# Designing a nanobody against a luciferase-like monooxygenase

The target is a luciferase-like monooxygenase from Actinomycetes.

Target sequence: MYSRRHIDLLRVVSADVVVAEDEATARELATGYGLWVRSIRSGEGAIPFPTPDEARAHHWSAADRELVADRTQTQFVGSPAGVADQLEVLRDATGADELLITTITHDHADRVRSYELLAEEWARR

Starting nanobody, numbered sequentially along the chain: QVQLQESGGGLVQPGGSLRLSCAASGTIFSLFSTGWYRQAPGKERELVASINYNGILDYAESVEGRFTISRDNVKNTLYLQMNSLKPEDTAMYYCRDFIFDSWGQGTQVTVSS

Backbone model:
Amino acid sequence: MYSRRHIDLLRVVSADVVVAEDEATARELATGYGLWVRSIRSGEGAIPFPTPDEARAHHWSAADRELVADRTQTQFVGSPAGVADQLEVLRDATGADELLITTITHDHADRVRSYELLAEEWARR
Amino acid sequence: QVQLQESGGGLVQPGGSLRLSCAASGTIFSLFSTGWYRQAPGKERELVASINYNGILDYAESVEGRFTISRDNVKNTLYLQMNSLKPEDTAMYYCRDFIFDSWGQGTQVTVSS
Repeated sequence: MYSRRHIDLLRVVSADVVVAEDEATARELATGYGLWVRSIRSGEGAIPFPTPDEARAHHWSAADRELVADRTQTQFVGSPAGVADQLEVLRDATGADELLITTITHDHADRVRSYELLAEEWARR
Repeated sequence: QVQLQESGGGLVQPGGSLRLSCAASGTIFSLFSTGWYRQAPGKERELVASINYNGILDYAESVEGRFTISRDNVKNTLYLQMNSLKPEDTAMYYCRDFIFDSWGQGTQVTVSS
């Protein structure tokens, strides 16, 4: 029987998150994510992360929706407790030894606040 | 790993309804972030409806108001309720789990008079 203990592999799983004090605020901060991913994958180079208004104005073709679905469907957006609960599910489902957390938002202060909120919540667990 | 099995497809007249099911199983069960796709002959596979871990729903414009995605985490089952079916909805329908990038084998929906 093959054993993973004979091969010392560290499983790292990446997760993009946006955390705010409440879920509605987090969702607003995350609105531009799909459009930002699209800009990277469409070959035009990354745009600045959109404001919510810029993102909502974009008309999504079926092709563009598919281009970004894997990222938009796996982003964790919400309150500290809600996101941390889902990250625990992800860790257990994937068998991750570590989670690598990334965040992008329009404003830098929101990005910093997000990491802070998540770190505070994670430390209590 | 997540294993997905679709069911509920069939032949239906225009204006009719069908309910598709996708049973999920695996080492850890959670319909974490999932969706329904469809592919008509000669066309690209398209995302029809999705539901994320927070329960946020998204629908293709062509089905909004007619289709409803839902999940039952106790039964580990994803559903697609399809109402007011049109011939244009004829396709093979697949469920997908975005975390493991897993797909079911598909279930055929045919809308024909």

Every structure and effect on binding here comes from a prediction model, not a laboratory test.

## CDR3 and the neighboring loops

The first candidate carries p.Phe98Val in the binder's CDR3, where the phenylalanine rests against Ala69, Asp70 and Gln73 of a target helix. It underperforms the starting design in silico by a wide margin. The model cannot place it reliably, perhaps because valine covers too little of that helix.

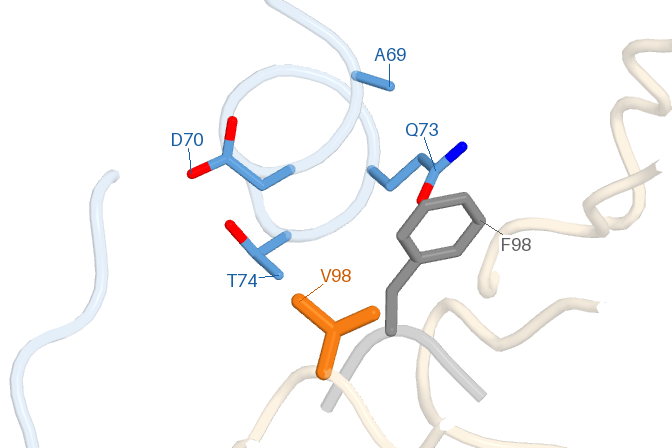
The p.Phe98Val swap near target Ala69, Asp70, Gln73 and Thr74, with the old side chain gray, the new one orange and the target's residues blue. The close-ups each come from a single predicted structure, whose polar contacts are dashed; some don't hold up in repeat predictions, and the text doesn't count them.

Next come p.Ser30Val in CDR1 and p.Asn54Arg in CDR2. The serine grazes target Val89, and the asparagine hydrogen-bonds to the backbone of target Val77. The pair comes out behind in the prediction. Its placement is uncertain, and although losing that bond could matter, neither swap can be singled out.

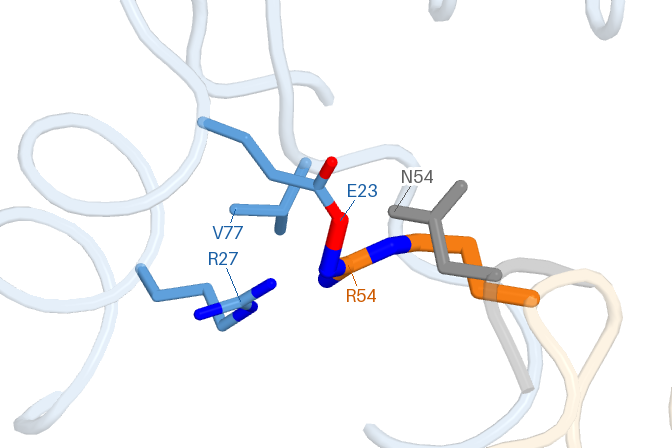
The p.Asn54Arg swap with target Glu23, Arg27 and Val77.

With p.Phe98Lys, a flexible, charged chain replaces the ring lying on target Ala69, Asp70 and Gln73. This is predicted to diminish binding sharply. No dependable binding mode emerges, suggesting that a positive charge near target Asp70 cannot stand in for a broad nonpolar face.

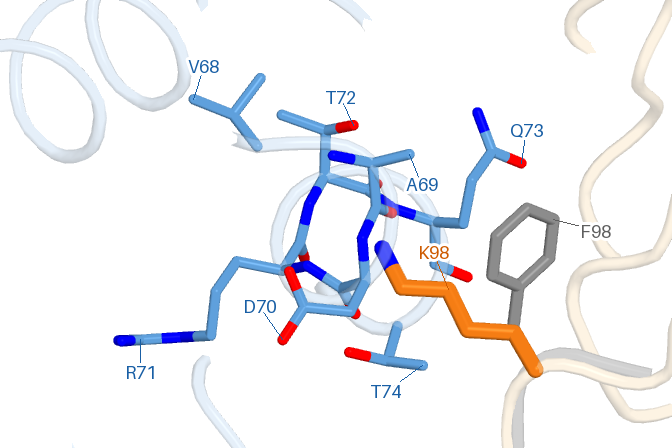
The p.Phe98Lys variant laid onto the earlier design's pose, beside target Ala69, Asp70, Gln73 and Thr74.

In CDR2, p.Tyr59Arg replaces a tyrosine that only brushes target Arg65. The candidate scores about level with the starting design, which remains the running best. The arginine finds no lasting partner, so this position probably contributes little.

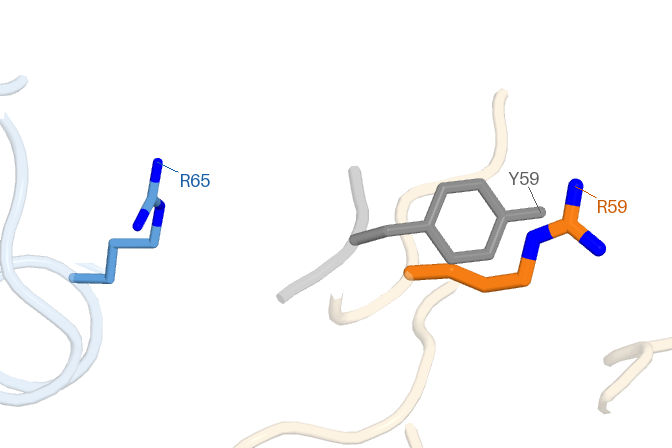
The p.Tyr59Arg swap with target Arg65.

Two CDR3 swaps follow, p.Ile99Val and p.Phe100Tyr. The isoleucine sits against target Thr74 and Leu90, the phenylalanine against target Ala93 and Thr94. Together the swaps are computed to be strongly unfavorable, and the model settles on no clear complex. Either a shorter side chain or an added hydroxyl might spoil the fit on this largely nonpolar patch.

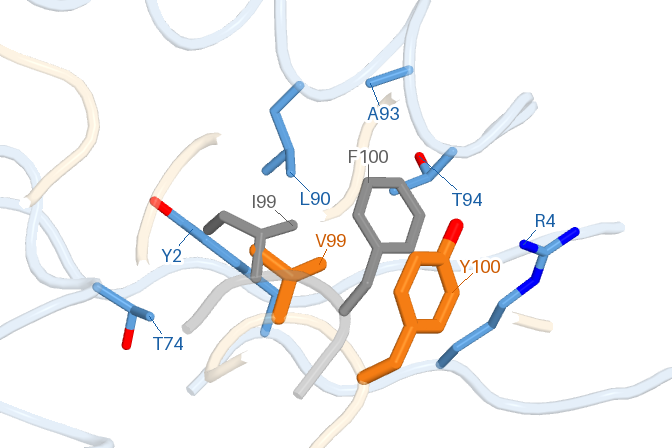
The p.Ile99Val and p.Phe100Tyr swaps with target Thr74, Leu90, Ala93 and Thr94.

The next candidate combines p.Asn54Phe and p.Tyr59Val, changing the residue bonded to target Val77's backbone and the one skimming target Arg65. It scores below the running best, and its position on the target is doubtful. Phenylalanine's side chain cannot make the asparagine's hydrogen bond, a plausible cause, though the valine may contribute.

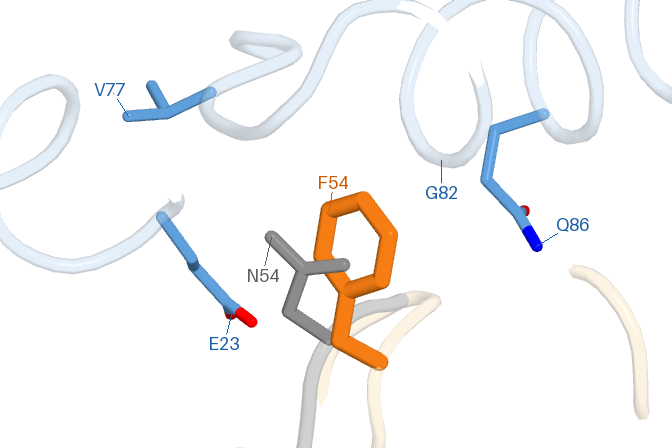
The p.Asn54Phe swap with target Glu23, Val77, Gly82 and Gln86.

Back in CDR3, p.Phe98His puts a smaller, more polar ring where phenylalanine meets target Ala69, Asp70 and Gln73. It comes out far behind in the prediction. Again the docking is unreliable, so a ring alone seems insufficient: size and nonpolar character probably both count.

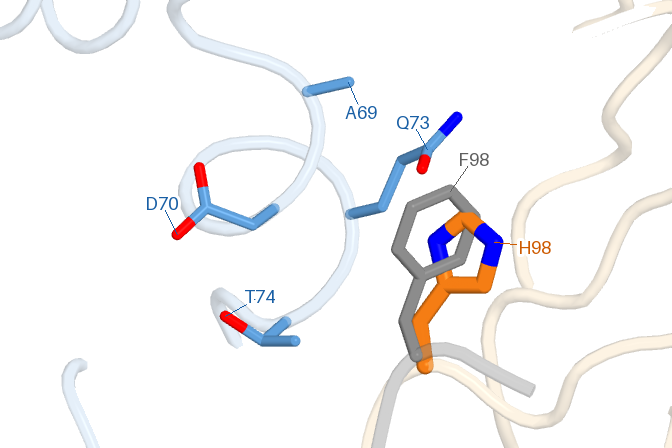
The p.Phe98His swap with target Ala69, Asp70, Gln73 and Thr74.

## CDR1, CDR2 and the target's strand

Now p.Ile28Gly in CDR1 joins p.Tyr53Ile in CDR2. The binder's Ile28 leans on target Asp92 and Ala93. Its Tyr53 contacts target Gln75, Phe76 and Gln86 and hydrogen-bonds to the backbone of target Val77. This candidate greatly outperforms the starting design in silico and becomes the running best.

The glycine hardly reaches target Ala93. The new isoleucine nestles against target Gln73, Thr74 and Phe76, and its backbone hydrogen-bonds to target Gln86 and the backbone of target Gln73. The binder's Asn52 now meets target Gln73, while its Asn54 gains target Phe76 and a bond to target Gln75's backbone. A compact side chain may let CDR2 settle closer to the strand, but the credit cannot be divided between the swaps.

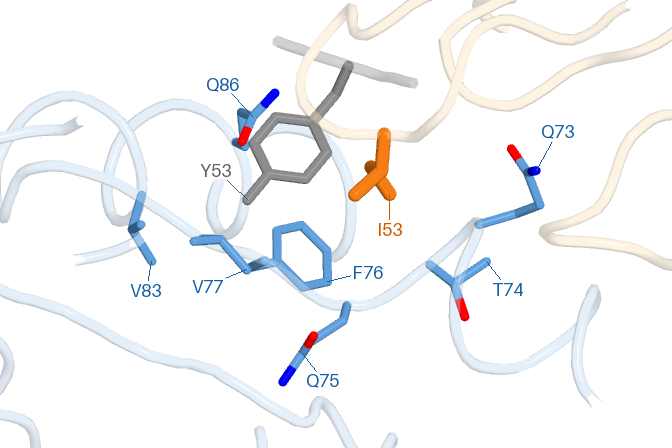
The p.Tyr53Ile swap with target Gln73, Thr74, Gln75, Phe76, Val77 and Gln86.

On this background, p.Asn52Phe and p.Ile53Asp replace the asparagine touching target Gln73 and the isoleucine seated by target Thr74 and Phe76. The pair is predicted to diminish binding severely. The phenylalanine reaches target Thr72 and Gln73, but the aspartate makes only glancing contact, and the binder's Asn54 loses its bonds to the target backbone. A charge beside target Phe76 may be costly, as may the added bulk next door.

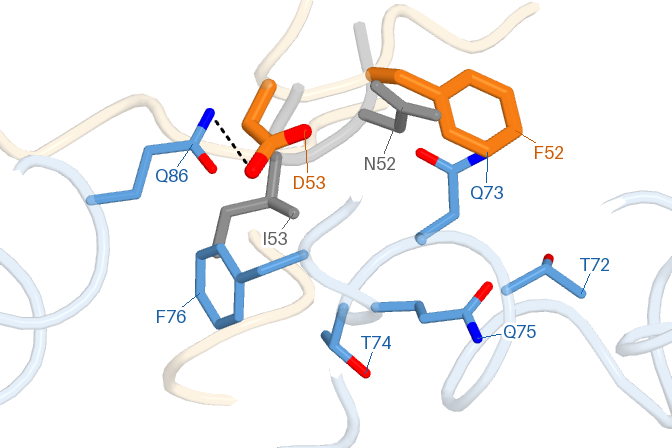
The p.Ile53Asp and p.Asn52Phe swaps with target Thr72, Gln73, Thr74, Gln75, Phe76 and Gln86.

Alone, p.Ile53Trp puts the largest side chain in place of the isoleucine bonded to target Gln73 and Gln86. It scores below the running best. Tryptophan touches target Phe76 and Gln86, but both backbone hydrogen bonds disappear, along with binder Asn54's bond to target Gln75. The ring probably holds the loop away.

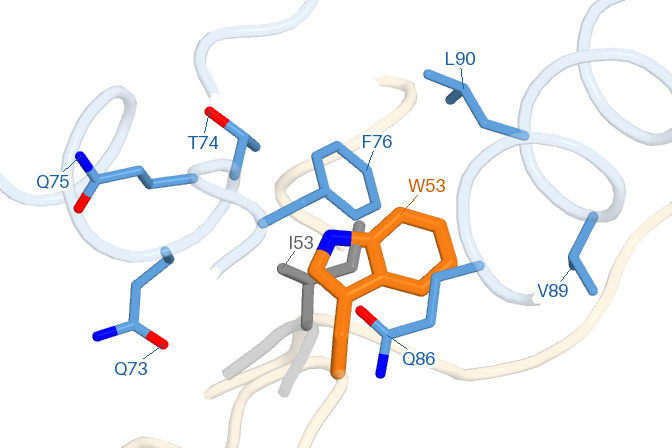
The p.Ile53Trp swap with target Gln73, Thr74, Phe76, Gln86, Val89 and Leu90.

In CDR1, p.Phe29Ala trims a residue with no persistent target contact. The swap is computed to be favorable and is carried into the running best. Alanine makes no steady contact either, so the interface offers no direct explanation.

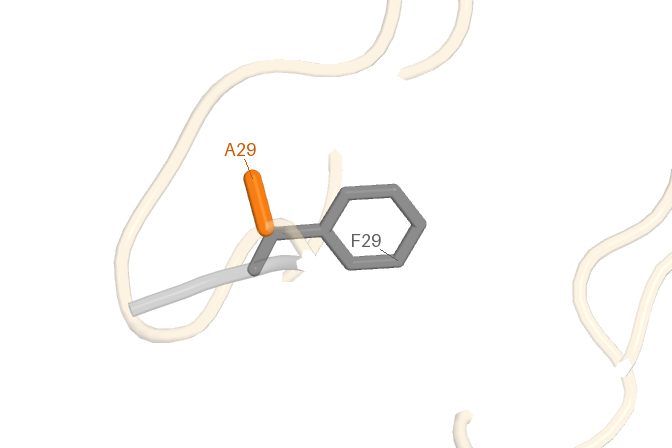
The p.Phe29Ala swap, with no target residue close enough to draw.

Then come p.Ile53Gly and p.Asn54Ser. In the running best, the isoleucine lies along target Thr74, Gln75 and Phe76, and the asparagine bonds to the backbone at target Gln75 and Val77. The candidate underperforms badly in silico. The binder shifts, with glycine scarcely meeting target Gln86 and serine engaging target Arg27 instead. A salt bridge from binder Arg96 to target Glu66 also disappears. Shrinking both residues seems to release the loop from the strand.

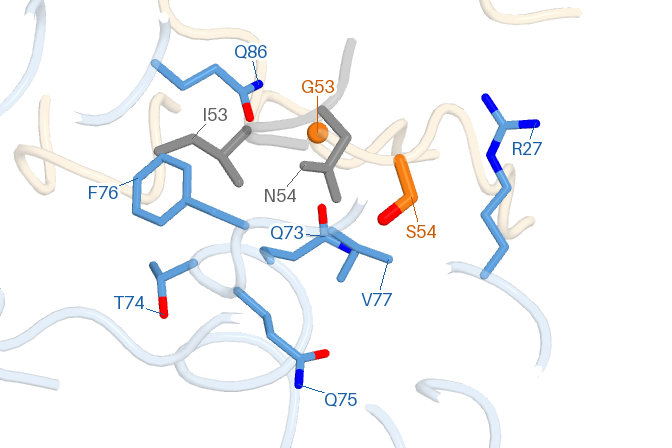
The p.Asn54Ser and p.Ile53Gly swaps with target Arg27, Gln73, Gln75, Phe76, Val77 and Gln86.

The swap p.Ile53Leu merely moves a branch in the side chain lying along target Thr74, Gln75 and Phe76. It comes out far behind in the prediction. Leucine keeps only target Phe76, the position's backbone hydrogen bonds vanish, and the salt bridge to target Glu66 is lost. As the two residues are isomers, shape is the likely issue: isoleucine's branch near the backbone appears to suit this spot.

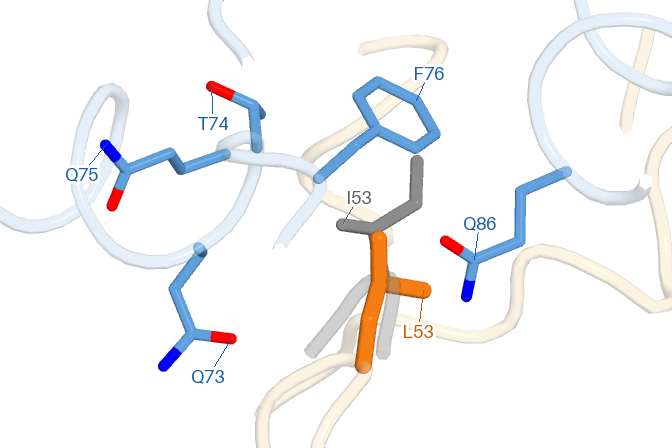
The p.Ile53Leu swap with target Gln73, Thr74, Gln75, Phe76 and Gln86.

With p.Asn54His, a ring replaces the amide that bonds to target Gln75 and Val77 and lies against target Phe76. The candidate scores far below the running best. Histidine keeps those contacts, yet binder Ile53 loses its bond to target Gln73, binder Phe32 leaves target Val89, and the salt bridge to target Glu66 breaks. Accommodating the larger side chain may disturb the rest of the interface.

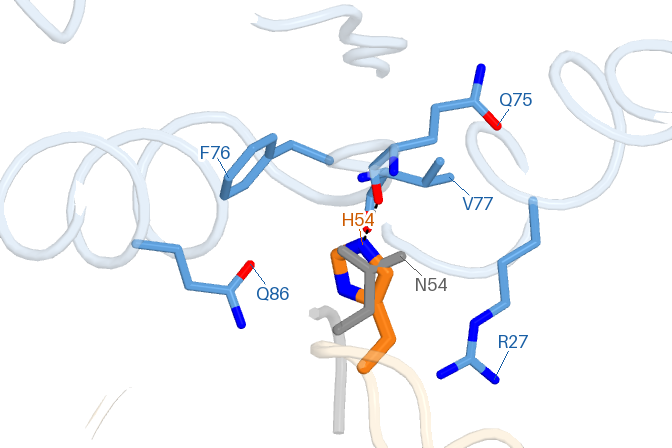
The p.Asn54His swap with target Arg27, Gln75, Phe76, Val77 and Gln86.

## The helices around target Glu66 and Val89

In CDR3, p.Arg96Pro and p.Phe98Tyr change the arginine paired with target Glu66 and the ring on target Ala69 and Gln73. They are computed to be heavily unfavorable. Tyrosine keeps the ring's contacts and adds target Asp70, but proline has no stable partner, and binder Tyr37 loses its hydrogen bond to target Glu66. Abandoning that glutamate could explain the result, although the tyrosine's effect is not separable.

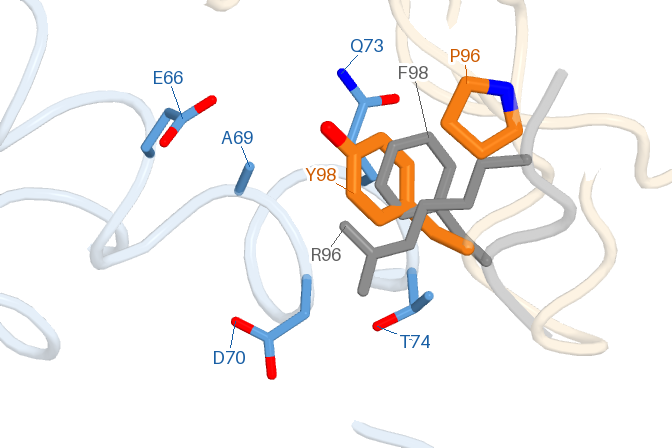
The p.Phe98Tyr and p.Arg96Pro swaps with target Glu66, Ala69, Asp70, Gln73 and Thr74.

Another candidate pairs p.Phe32Leu with p.Ile53Phe. The CDR1 phenylalanine covers target Val89 and Leu90, while the isoleucine adjoins target Thr74, Gln75 and Phe76. The combination underperforms in silico. Leucine retains target Val89, and the new ring contacts target Thr74, Phe76 and Gln86 without the isoleucine's backbone hydrogen bonds. That resembles the tryptophan result, though this pair alone cannot assign the loss.

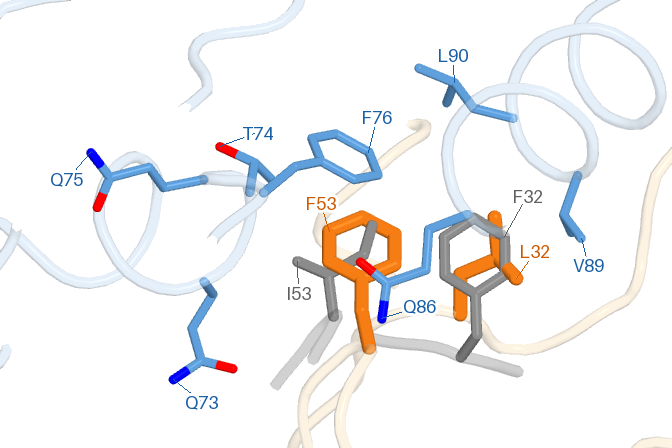
The p.Ile53Phe and p.Phe32Leu swaps with target Gln73, Thr74, Phe76, Gln86, Val89 and Leu90.

In CDR2, p.Ser50Arg replaces a serine hydrogen-bonded to target Gln73. Predicted binding is essentially unchanged, and the swap is not kept. The arginine lies against target Gln73 and forms a salt bridge with target Glu66, while binder Arg96 loses its own. One bridge apparently just replaces another.

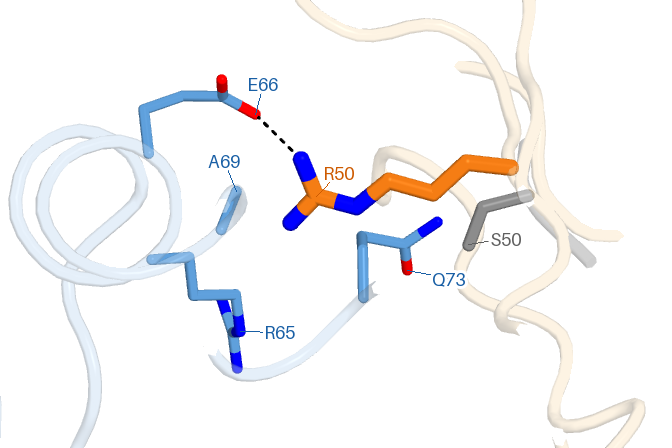
The p.Ser50Arg swap with target Arg65, Glu66, Ala69 and Gln73.

Now p.Phe32Leu appears by itself, replacing the ring over target Val89 and Leu90. It is predicted to boost binding and joins the running best. Leucine holds only target Val89, so added contact does not explain the gain; a smaller nonpolar residue may simply fit more easily. This also points to p.Ile53Phe as the liability in the earlier pair.

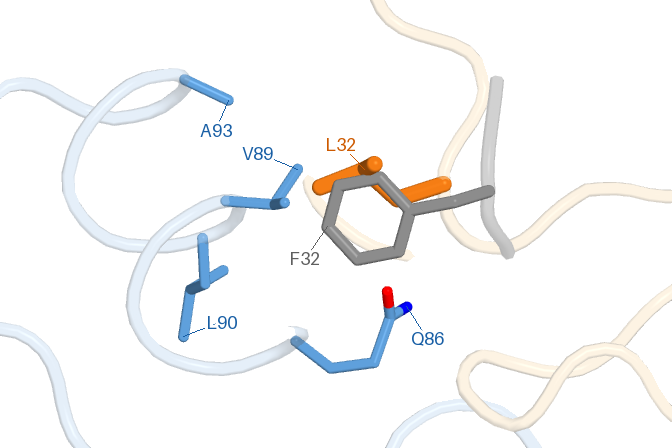
The p.Phe32Leu swap with target Gln86, Val89, Leu90 and Ala93.

With p.Phe98Thr, a small polar residue replaces the ring against target Ala69 and Gln73. The candidate scores far below the running best. Threonine touches target Asp70 and Thr74 and hydrogen-bonds to target Gln73, but the binder's Tyr37 and Arg96 both let go of target Glu66. The phenyl ring may help position this whole side of the interface.

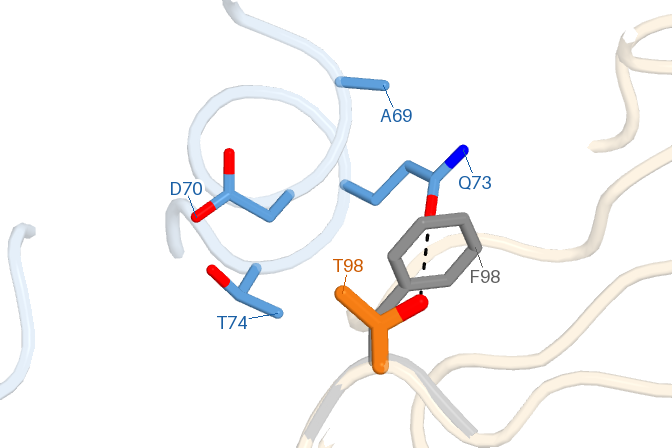
The p.Phe98Thr swap with target Ala69, Asp70, Gln73 and Thr74.

## What this target wants from a binder

The best design overall carries p.Ile28Gly, p.Phe29Ala, p.Phe32Leu and p.Tyr53Ile. It comes out far ahead of the start in the prediction, with a confidently modelled interface.

Final sequence: QVQLQESGGGLVQPGGSLRLSCAASGTGASLLSTGWYRQAPGKERELVASININGILDYAESVEGRFTISRDNVKNTLYLQMNSLKPEDTAMYYCRDFIFDSWGQGTQVTVSS

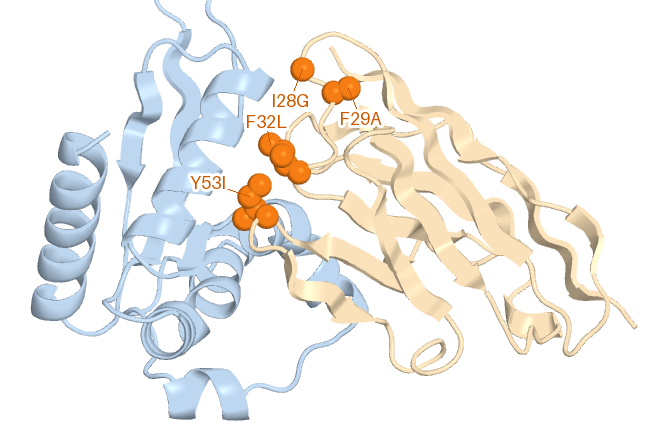
The final complex, with the target pale blue, the binder pale orange and side chains that differ from the start shown as orange spheres.

Along the target's stretch from Gln73 to Val77, the predictions favor a close-fitting CDR2, with a compact, branched Ile53 and a small Asn54 that bonds to the target backbone. The binder's Ser33, Ser50 and Asn52 gather around target Gln73.

On the helices, they favor the binder's nonpolar Phe98 over target Ala69 and Gln73, with binder Tyr37 and Arg96 holding target Glu66. The binder's Ile99 and Phe100, changed only as a pair, cover target Thr74, Leu90 and Thr94. In CDR1, leucine at 32 suits target Val89, and small residues work at 28 and 29, though the glycine is never tested alone.

The swaps to avoid, by these predictions, put smaller, polar or charged residues at binder position 98, large rings or even leucine at 53, or bulkier residues at 54. New local contacts seem to count for little when they cost the backbone hydrogen bonds or the hold on target Glu66.